Interviewer: What is the target?

Designer: A bacterial glycosyltransferase, or possibly one domain of it.

Interviewer: The target sequence is MITASIVTFHTKISDLERVFACVLRSTIICKLYVIDNGSEDSIKEFVEQYPIVEYIRNINNGYGAGHNIAIKKAIENNAVYHVVLNPDIYWSGNVITELNNYLDKNDDVGQIMPKVFYPDGRLQYLCKLVPSPMDLIFKRFLPARWTENRLYKFQLRFTGYDKIMNVPYLSGCFMFFRVSALKEVGLFDERFFMYPEDIDITRRMHAKYKTIFYPFVSIVHAHAAASKTSKKMLKIHIVNMIKYFNKWGWIFDRQRRQFNRQLLKELNYN

The starting binder, a 73-residue minibinder, is MDEFFEVIIEVGKDSYTEEELKLIYSLWDRYEKSEDEDDFELILELFRVMFKPFPKDGLDEFVENLKKDFKRR

Folding the sequences together gives this model.
């Protein structure tokens, strides 16, 4: 039994049409939860046309909190897998089926994501080291030439993104979870309204299970994070980055050092 | 004005003294006007004052680790 969830907030119907078409093409997803943090009748009327959809009107307590509503329902219904989806993604081919088959053959994998492209065909570098405060905060104040090589390494660009990788930070536009692993490591931490809830859950998962980048299927993800579009969103992101480092450590983060050292060794980075 | 700088100050506003705020804005002005983009000590001094309220595990140790990261680059 595979369930999926989409969190909407004033989302375009055309985006939902595209991702729904992709989800419905996979016959193995039996339930799609739509968590509407915008509480819009137009979203409700559209999504309820689809038999597998359950629409849930919700007060916006963040992206992770929205998906947790669906994940809790997936647990109650004894789902084996749950797929967290952004509303602005789409794909062709058998992405869900192929990722499901990989999870079925590899019971030590708790989370998996495909290769991700922009609409124009450029690769999105969504596989990353566990970030330090340098990576999320301080690089904004540094000359580009100081951070260019660090960014190349941080985003694992040297790998070419053409092989399966076990990566402690997988960005959250498409997150395919083993539900039993989620029960063990915990759901999204709801202190994070938006960003970096994906880092937080992925590094918890990585401590117990493999967290896999699977390059042999791909999706398209159209939009960047909202932090570039408003001062309010930028404040939310900065507050959440501070919460993240207060949780995990600004300086003394042994797990970050161990995960990053091990990953770079496994990927033969000098 | 750099929005990221402004938001950091806003988030920490209740934790800064008037003297710390004056110093932060003075260092920021020097940073913006500096033609030496490699003035690492100015950048570290700015970070020390601006981020003072946030790290729970120690400001001085935080700055020392930033120095080590830069030297290894």
């Amino acid at each position: 039994m595979i369930t999926a969830s989409i969190v909407t907030f004033h989302t375009k119907i055309s985006d939902l049409e595209r991702v729904f078409a992709c989800v419905l093409r996979s016959t193995i997803i039996c339930k799609l939860y739509v968590i509407d943090n915008g509480s819009e009748d137009s979203i409700k009327e559209f999504v309820e046309q689809y038999p597998i959809v359950e629409y849930i009107r919700n007060i916006n307590n963040g992206y992770g909190a929205g998906h947790n509503i669906a994940i809790k329902k997936a647990i109650e219904n004894n789902a084996v897998y749950h797929v967290v989806l952004n509303p602005d993604i789409y794909w062709s081919g058998n992405v869900i089926t192929e990722l499901n088959n990989y999870l079925d053959k590899n019971d030590d994998v708790g989370q998996i994501m495909p290769k991700v492209f922009y609409p124009d065909g450029r690769l999105q570098y969504l596989c990353k080291l566990v970030p330090s405060p340098m990576d999320l905060i301080f690089k904004r104040f540094l000359p580009a030439r100081w951070t260019e090589n660090r960014l190349y390494k941080f985003q694992l660009r040297f790998t070419g993104y053409d092989k399966i990788m076990n990566v402690p930070y997988l960005s959250g536009c498409f997150m395919f979870f083993r539900v039993s692993a989620l029960k063990e490591v915990g759901l999204f931490d709801e202190r994070f309204f938006m960003y970096p809830e994906d880092i937080d859950i992925t590094r918890r998962m990585h401590a117990k299970y493999k967290t896999i980048f699977y390059p042999f299927v791909s999706i398209v993800h159209a939009h960047a994070a909202a932090s570039k579009t408003s001062k309010k969103m930028l404040k939310i992101h900065i507050v959440n980055m501070i919460k993240y480092f207060n949780k995990w450590g600004w300086i003394f983060d042994r797990q970050r050092r161990q995960f990053n050292r091990q990953l770079l060794k496994e990927l033969n980075y000098n | 004005m750099d929005e990221f700088f402004e938001v950091i100050i806003e988030v920490g506003k209740d934790s800064y003294t008037e003297e710390e705020l004056k110093l932060i804005y003075s260092l920021w002005d020097r940073y913006e006007k500096s033609e030496d983009e490699d003035d690492f000590e100015l950048i570290l001094e700015l970070f020390r004052v601006m981020f003072k309220p946030f790290p729970k595990d120690g400001l001085d140790e935080f700055v020392e680790n930033l120095k080590k990261d830069f030297k290894r680059r």

Where is the site?

Designer: On helices and loops spanning roughly target residues 132–150 and 231–252, a surface with hydrophobic and basic side chains. Every structure and outcome here is computed, and none is measured.

Interviewer: The best design so far is the template, initially the starting binder. In the first trial, does Glu6Gln/Ile8Val enhance affinity?

Designer: No, predicted affinity is comparable, and the template stays. These mutations remove a charge and shorten a side chain in helix 1. Neither design docks reliably, so contacts offer no explanation.

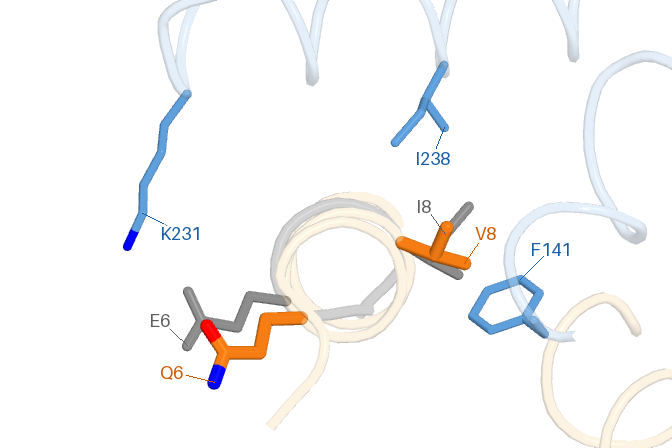
Glu6Gln/Ile8Val, with old side chains in gray, new ones in orange, and target Phe141, Lys231 and Ile238 in blue. In every panel, a dashed line is a polar contact in that particular model; a bond that most other predictions lack is treated as absent in the text.

Interviewer: How does Phe47Leu/Phe54Asn affect affinity?

Designer: Predicted affinity decreases, so the pair is dropped. Helix 3 loses two aromatic rings, which may cost useful hydrophobic surface, but the binder's placement remains uncertain.

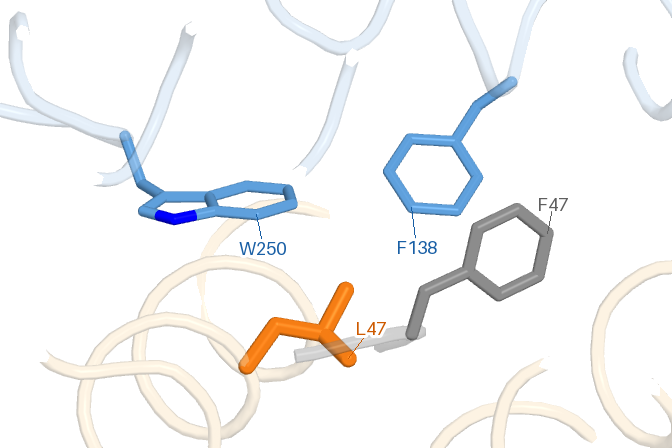
Phe47Leu near target Phe138 and Trp250, with the old binder overlaid on the new pose.

Interviewer: Would Phe4Leu/Phe51Gly compromise the binder's hold?

Designer: Yes, the modelled hold weakens. Helices 1 and 3 each lose a ring, and glycine tends to destabilize helices, though no dependable pose supports either explanation.

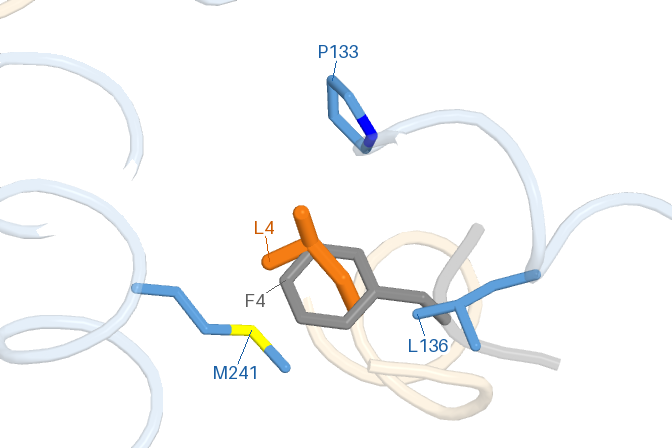
Phe4Leu near target Pro133, Leu136 and Met241, with the old binder overlaid on the new pose.

Interviewer: Would Phe4Gln/Phe62Met hurt its grip?

Designer: No, binding is expected to hold about steady. Helix 1 gains a polar side chain and helix 4 a flexible one. With docking still unresolved, this says little about either position, and the template stays.

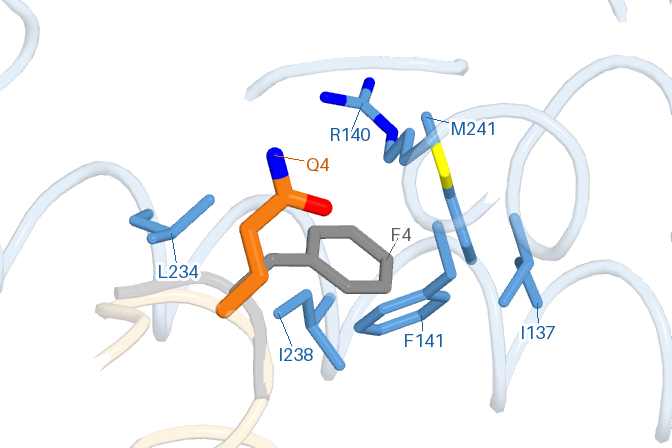
Phe4Gln near target Ile137, Arg140, Phe141, Leu234 and Ile238.

Interviewer: Does Phe40Asp/Phe47Tyr enhance affinity?

Designer: No, predicted affinity is diminished. A charge and a hydroxyl make helix 3 more polar, but there are no trustworthy contacts to show whether that is the cause.

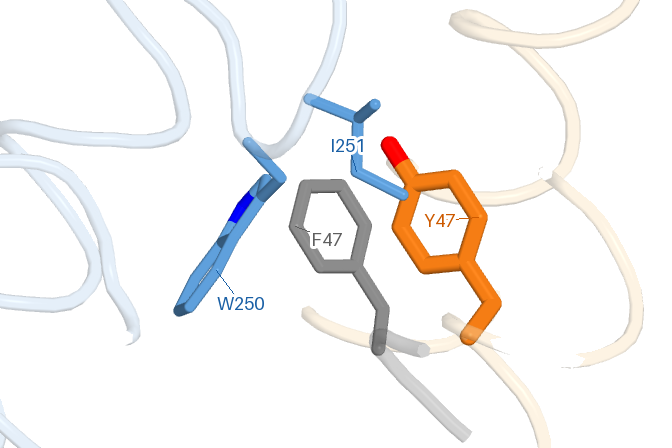
Phe47Tyr near target Trp250 and Ile251, with the old binder overlaid on the new pose.

Interviewer: What is the effect of Phe5His/Glu10Gly?

Designer: Computed affinity decreases. Helix 1 trades a hydrophobic ring for a polar one and acquires a glycine that might loosen it. The pose stays uncertain, and the starting binder remains the template.

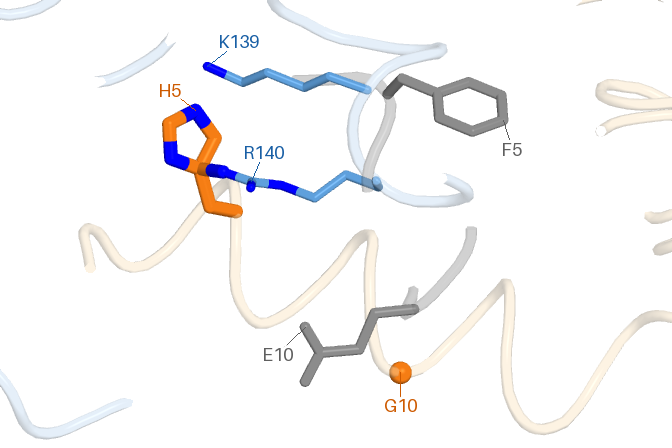
Phe5His/Glu10Gly near target Lys139 and Arg140, with the old binder overlaid on the new pose.

Interviewer: Would Asp39Gly/Met50Leu compromise the hold?

Designer: Unlikely; the predicted hold tightens greatly, and this becomes the template. The binder now has a credible pose. In helix 3, Gly39 grazes target Trp146, and Leu50 brushes target Phe141. Such faint contacts hardly explain the gain. Removing a charge or adding a less flexible side chain may help the helix settle, but neither mutation is isolated.

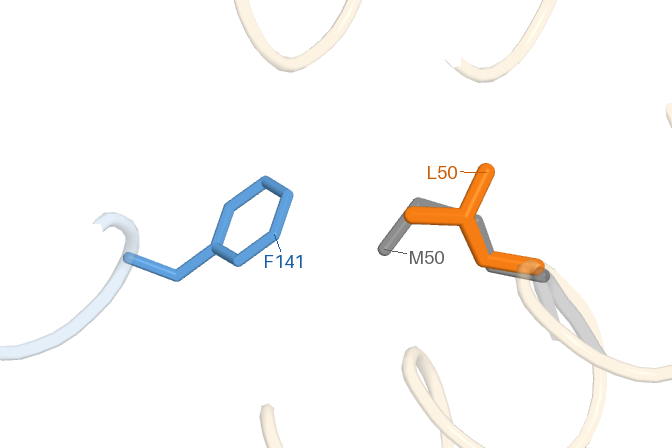
Met50Leu beside target Phe141.

Interviewer: Would Phe62Tyr/Asp69Glu hurt the grip?

Designer: No, predicted binding improves, and both helix 4 mutations carry forward. Phe62 lay against target Pro133, Phe138, Trp250 and Ile251; tyrosine keeps only Phe138 and Ile251. Asp69 skimmed target Met134 and Arg150, while Glu69 has no lasting contact.

Binder Leu59 gains target Phe138 and Trp250, but other contacts vanish, including binder Glu10's salt bridge to target Lys231. This mixed exchange does not clearly account for the result.

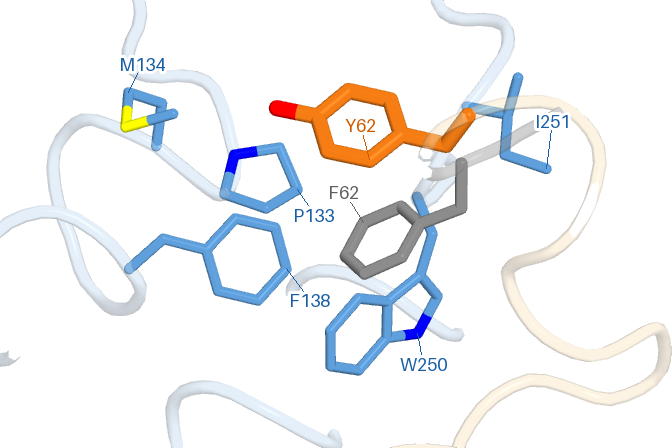
Phe62Tyr among target Pro133, Met134, Phe138, Trp250 and Ile251.

Interviewer: Does Phe40Ile/Phe47Trp enhance affinity?

Designer: No, modelled affinity is diminished, so the template stays. Ile40 meets target Trp146 as phenylalanine did. Phe47 touched target Phe138 and Phe141, whereas tryptophan keeps only Phe138. Binder Glu3 gains target Lys231, but binder Ile8 and Phe51 lose Phe141, and Leu59 loses Phe138. Poorer coverage of those target rings may explain the decline.

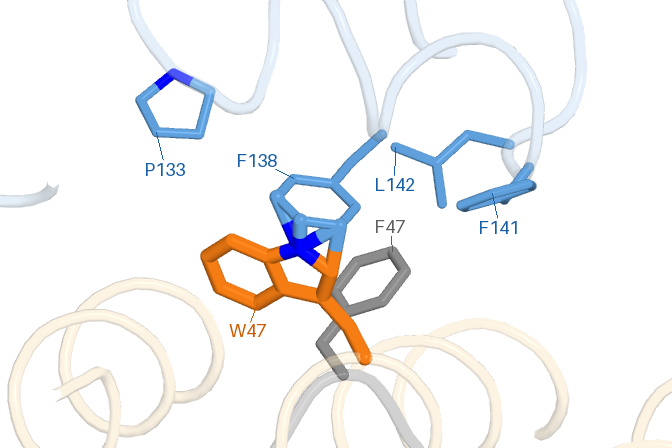
Phe47Trp near target Pro133, Phe138, Phe141 and Leu142.

Interviewer: How does Glu3Ser/Phe47Glu affect affinity?

Designer: Predicted affinity falls sharply, and the pair is discarded. Glu3 rested on target Leu234, and Phe47 on target Phe138 and Phe141; now the binder has no reliable placement. Burying a carboxylate against those rings is probably costly, although Ser3 could contribute.

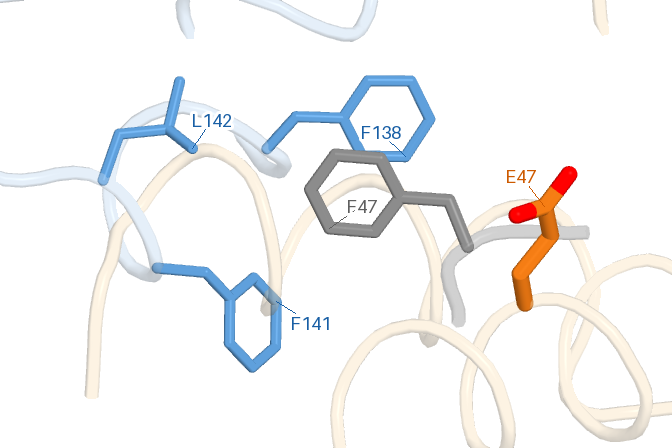
Phe47Glu near target Phe138, Phe141 and Leu142, with the variant overlaid on the earlier pose.

Interviewer: Would Phe47Trp/Pro55Val compromise the hold?

Designer: Unlikely; the hold is predicted to tighten, making this the template. Trp47 keeps phenylalanine's contacts with target Phe138 and Phe141 and adds Met134 and Leu142. In the loop after helix 3, Val55 keeps proline's contact with target Trp250 and adds Ile251. Binder Phe54 gains a backbone hydrogen bond to Trp250, while Leu59 loses Phe138 and Trp250.

Replacing the rigid proline may let the loop adjust and the larger ring fit. Tryptophan was part of a losing pair with Phe40Ile, so its value seems to depend on context.

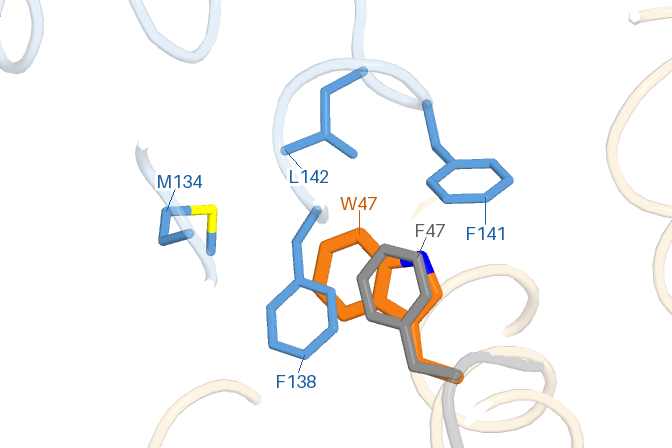
Phe47Trp among target Met134, Phe138, Phe141 and Leu142.

Interviewer: Would Ile9Val/Leu44Ala hurt the grip?

Designer: No, computed binding improves, and both are kept. These positions, in helices 1 and 3, have no persistent target contact before or after. Binder Phe40 newly reaches target Leu142, so the smaller side chains may act indirectly by letting the helices shift.

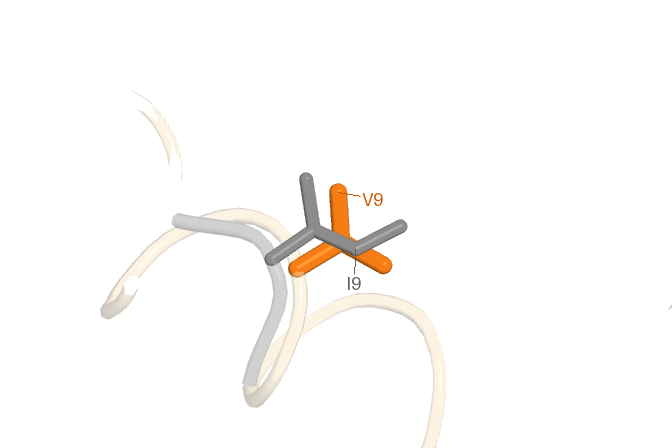
Ile9Val, with no target residue near enough to draw.

Interviewer: Does Phe40Ile/Phe70Leu enhance affinity?

Designer: Yes, predicted affinity is enhanced, giving a new template. Ile40 keeps target Trp146 but gives up Leu142, while Leu70 in helix 4 keeps Trp146 and picks up Leu142. Binder Tyr62 now hydrogen-bonds to target Ser132 and touches Pro133. Binder Leu59 regains target Phe138, though Trp47 loses Met134.

Smaller hydrophobic side chains may let helix 4 sit better. Ile40 also appeared in a losing pair, so the credit belongs to this combination.

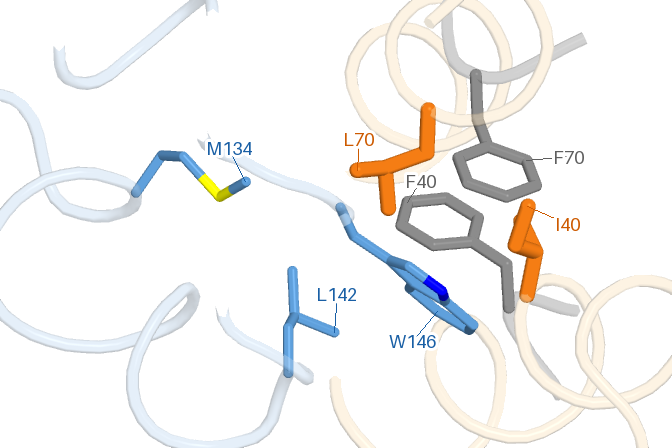
Phe40Ile/Phe70Leu near target Met134, Leu142 and Trp146.

Interviewer: What is the effect of Val11Gly/Phe54Ala?

Designer: Predicted affinity drops steeply, and the template stays. Val11 in helix 1 lay against target Lys235 and Val239; glycine makes no stable contact. Phe54 covered target Ile242 and Trp250 and made a backbone hydrogen bond to Trp250; alanine merely grazes Ile251.

Binder Val55 loses Ile251, and Tyr62 loses its hydrogen bonds to target Ser132 and the Met134 backbone. New contacts, including binder Asp36's hydrogen bond to target Trp146, apparently cannot offset the lost hydrophobic packing.

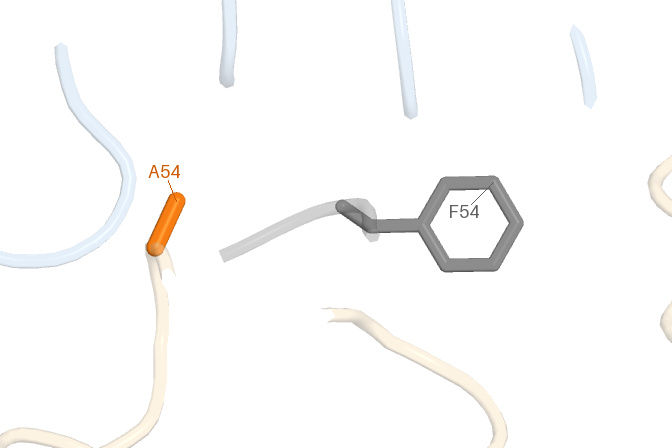
Phe54Ala, with the old binder overlaid on the new pose and no target residue near enough to draw.

Interviewer: Which design is best overall?

Designer: The template from the Phe40Ile/Phe70Leu trial, predicted to bind far better than the start. It also carries Asp39Gly/Met50Leu, Phe62Tyr/Asp69Glu, Phe47Trp/Pro55Val and Ile9Val/Leu44Ala.

Its sequence is MDEFFEVIVEVGKDSYTEEELKLIYSLWDRYEKSEDEDGIELIAELWRVLFKPFVKDGLDEYVENLKKELKRR

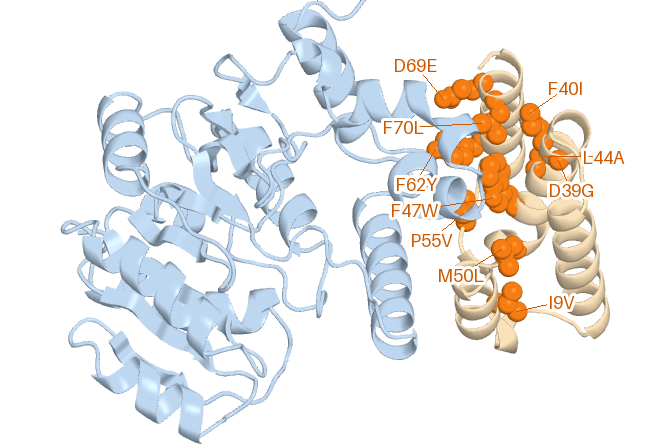
The final complex, with the target pale blue, the binder pale orange, and side chains that differ from the start as orange spheres.

Interviewer: What does this target want from a binder?

Designer: The predictions favor broad hydrophobic coverage of target Phe138, Phe141 and Leu142, centered on binder Trp47 and Phe51 and supported by Phe4, Phe5, Ile43, Leu50, Leu59 and Leu66. Binder Val7, Ile8 and Val11 provide aliphatic packing along the target helix bearing Lys235 and Ile238. At target Trp250, the favored arrangement is an aromatic Phe54 beside Val55. At target Trp146, it is medium-sized Ile40 and Leu70 alongside Tyr31.

Polar partners suit the rim. Binder Tyr62 hydrogen-bonds to target Ser132, and binder Glu10, Asp36 and Glu69 form salt bridges with target Lys235, Arg145 and Arg150, respectively.

The predictions argue against a charge at binder position 47 and against stripping the side chains at 11 and 54. Because every trial pairs mutations, these preferences are inferences, and a substitution that suits one combination may not suit another.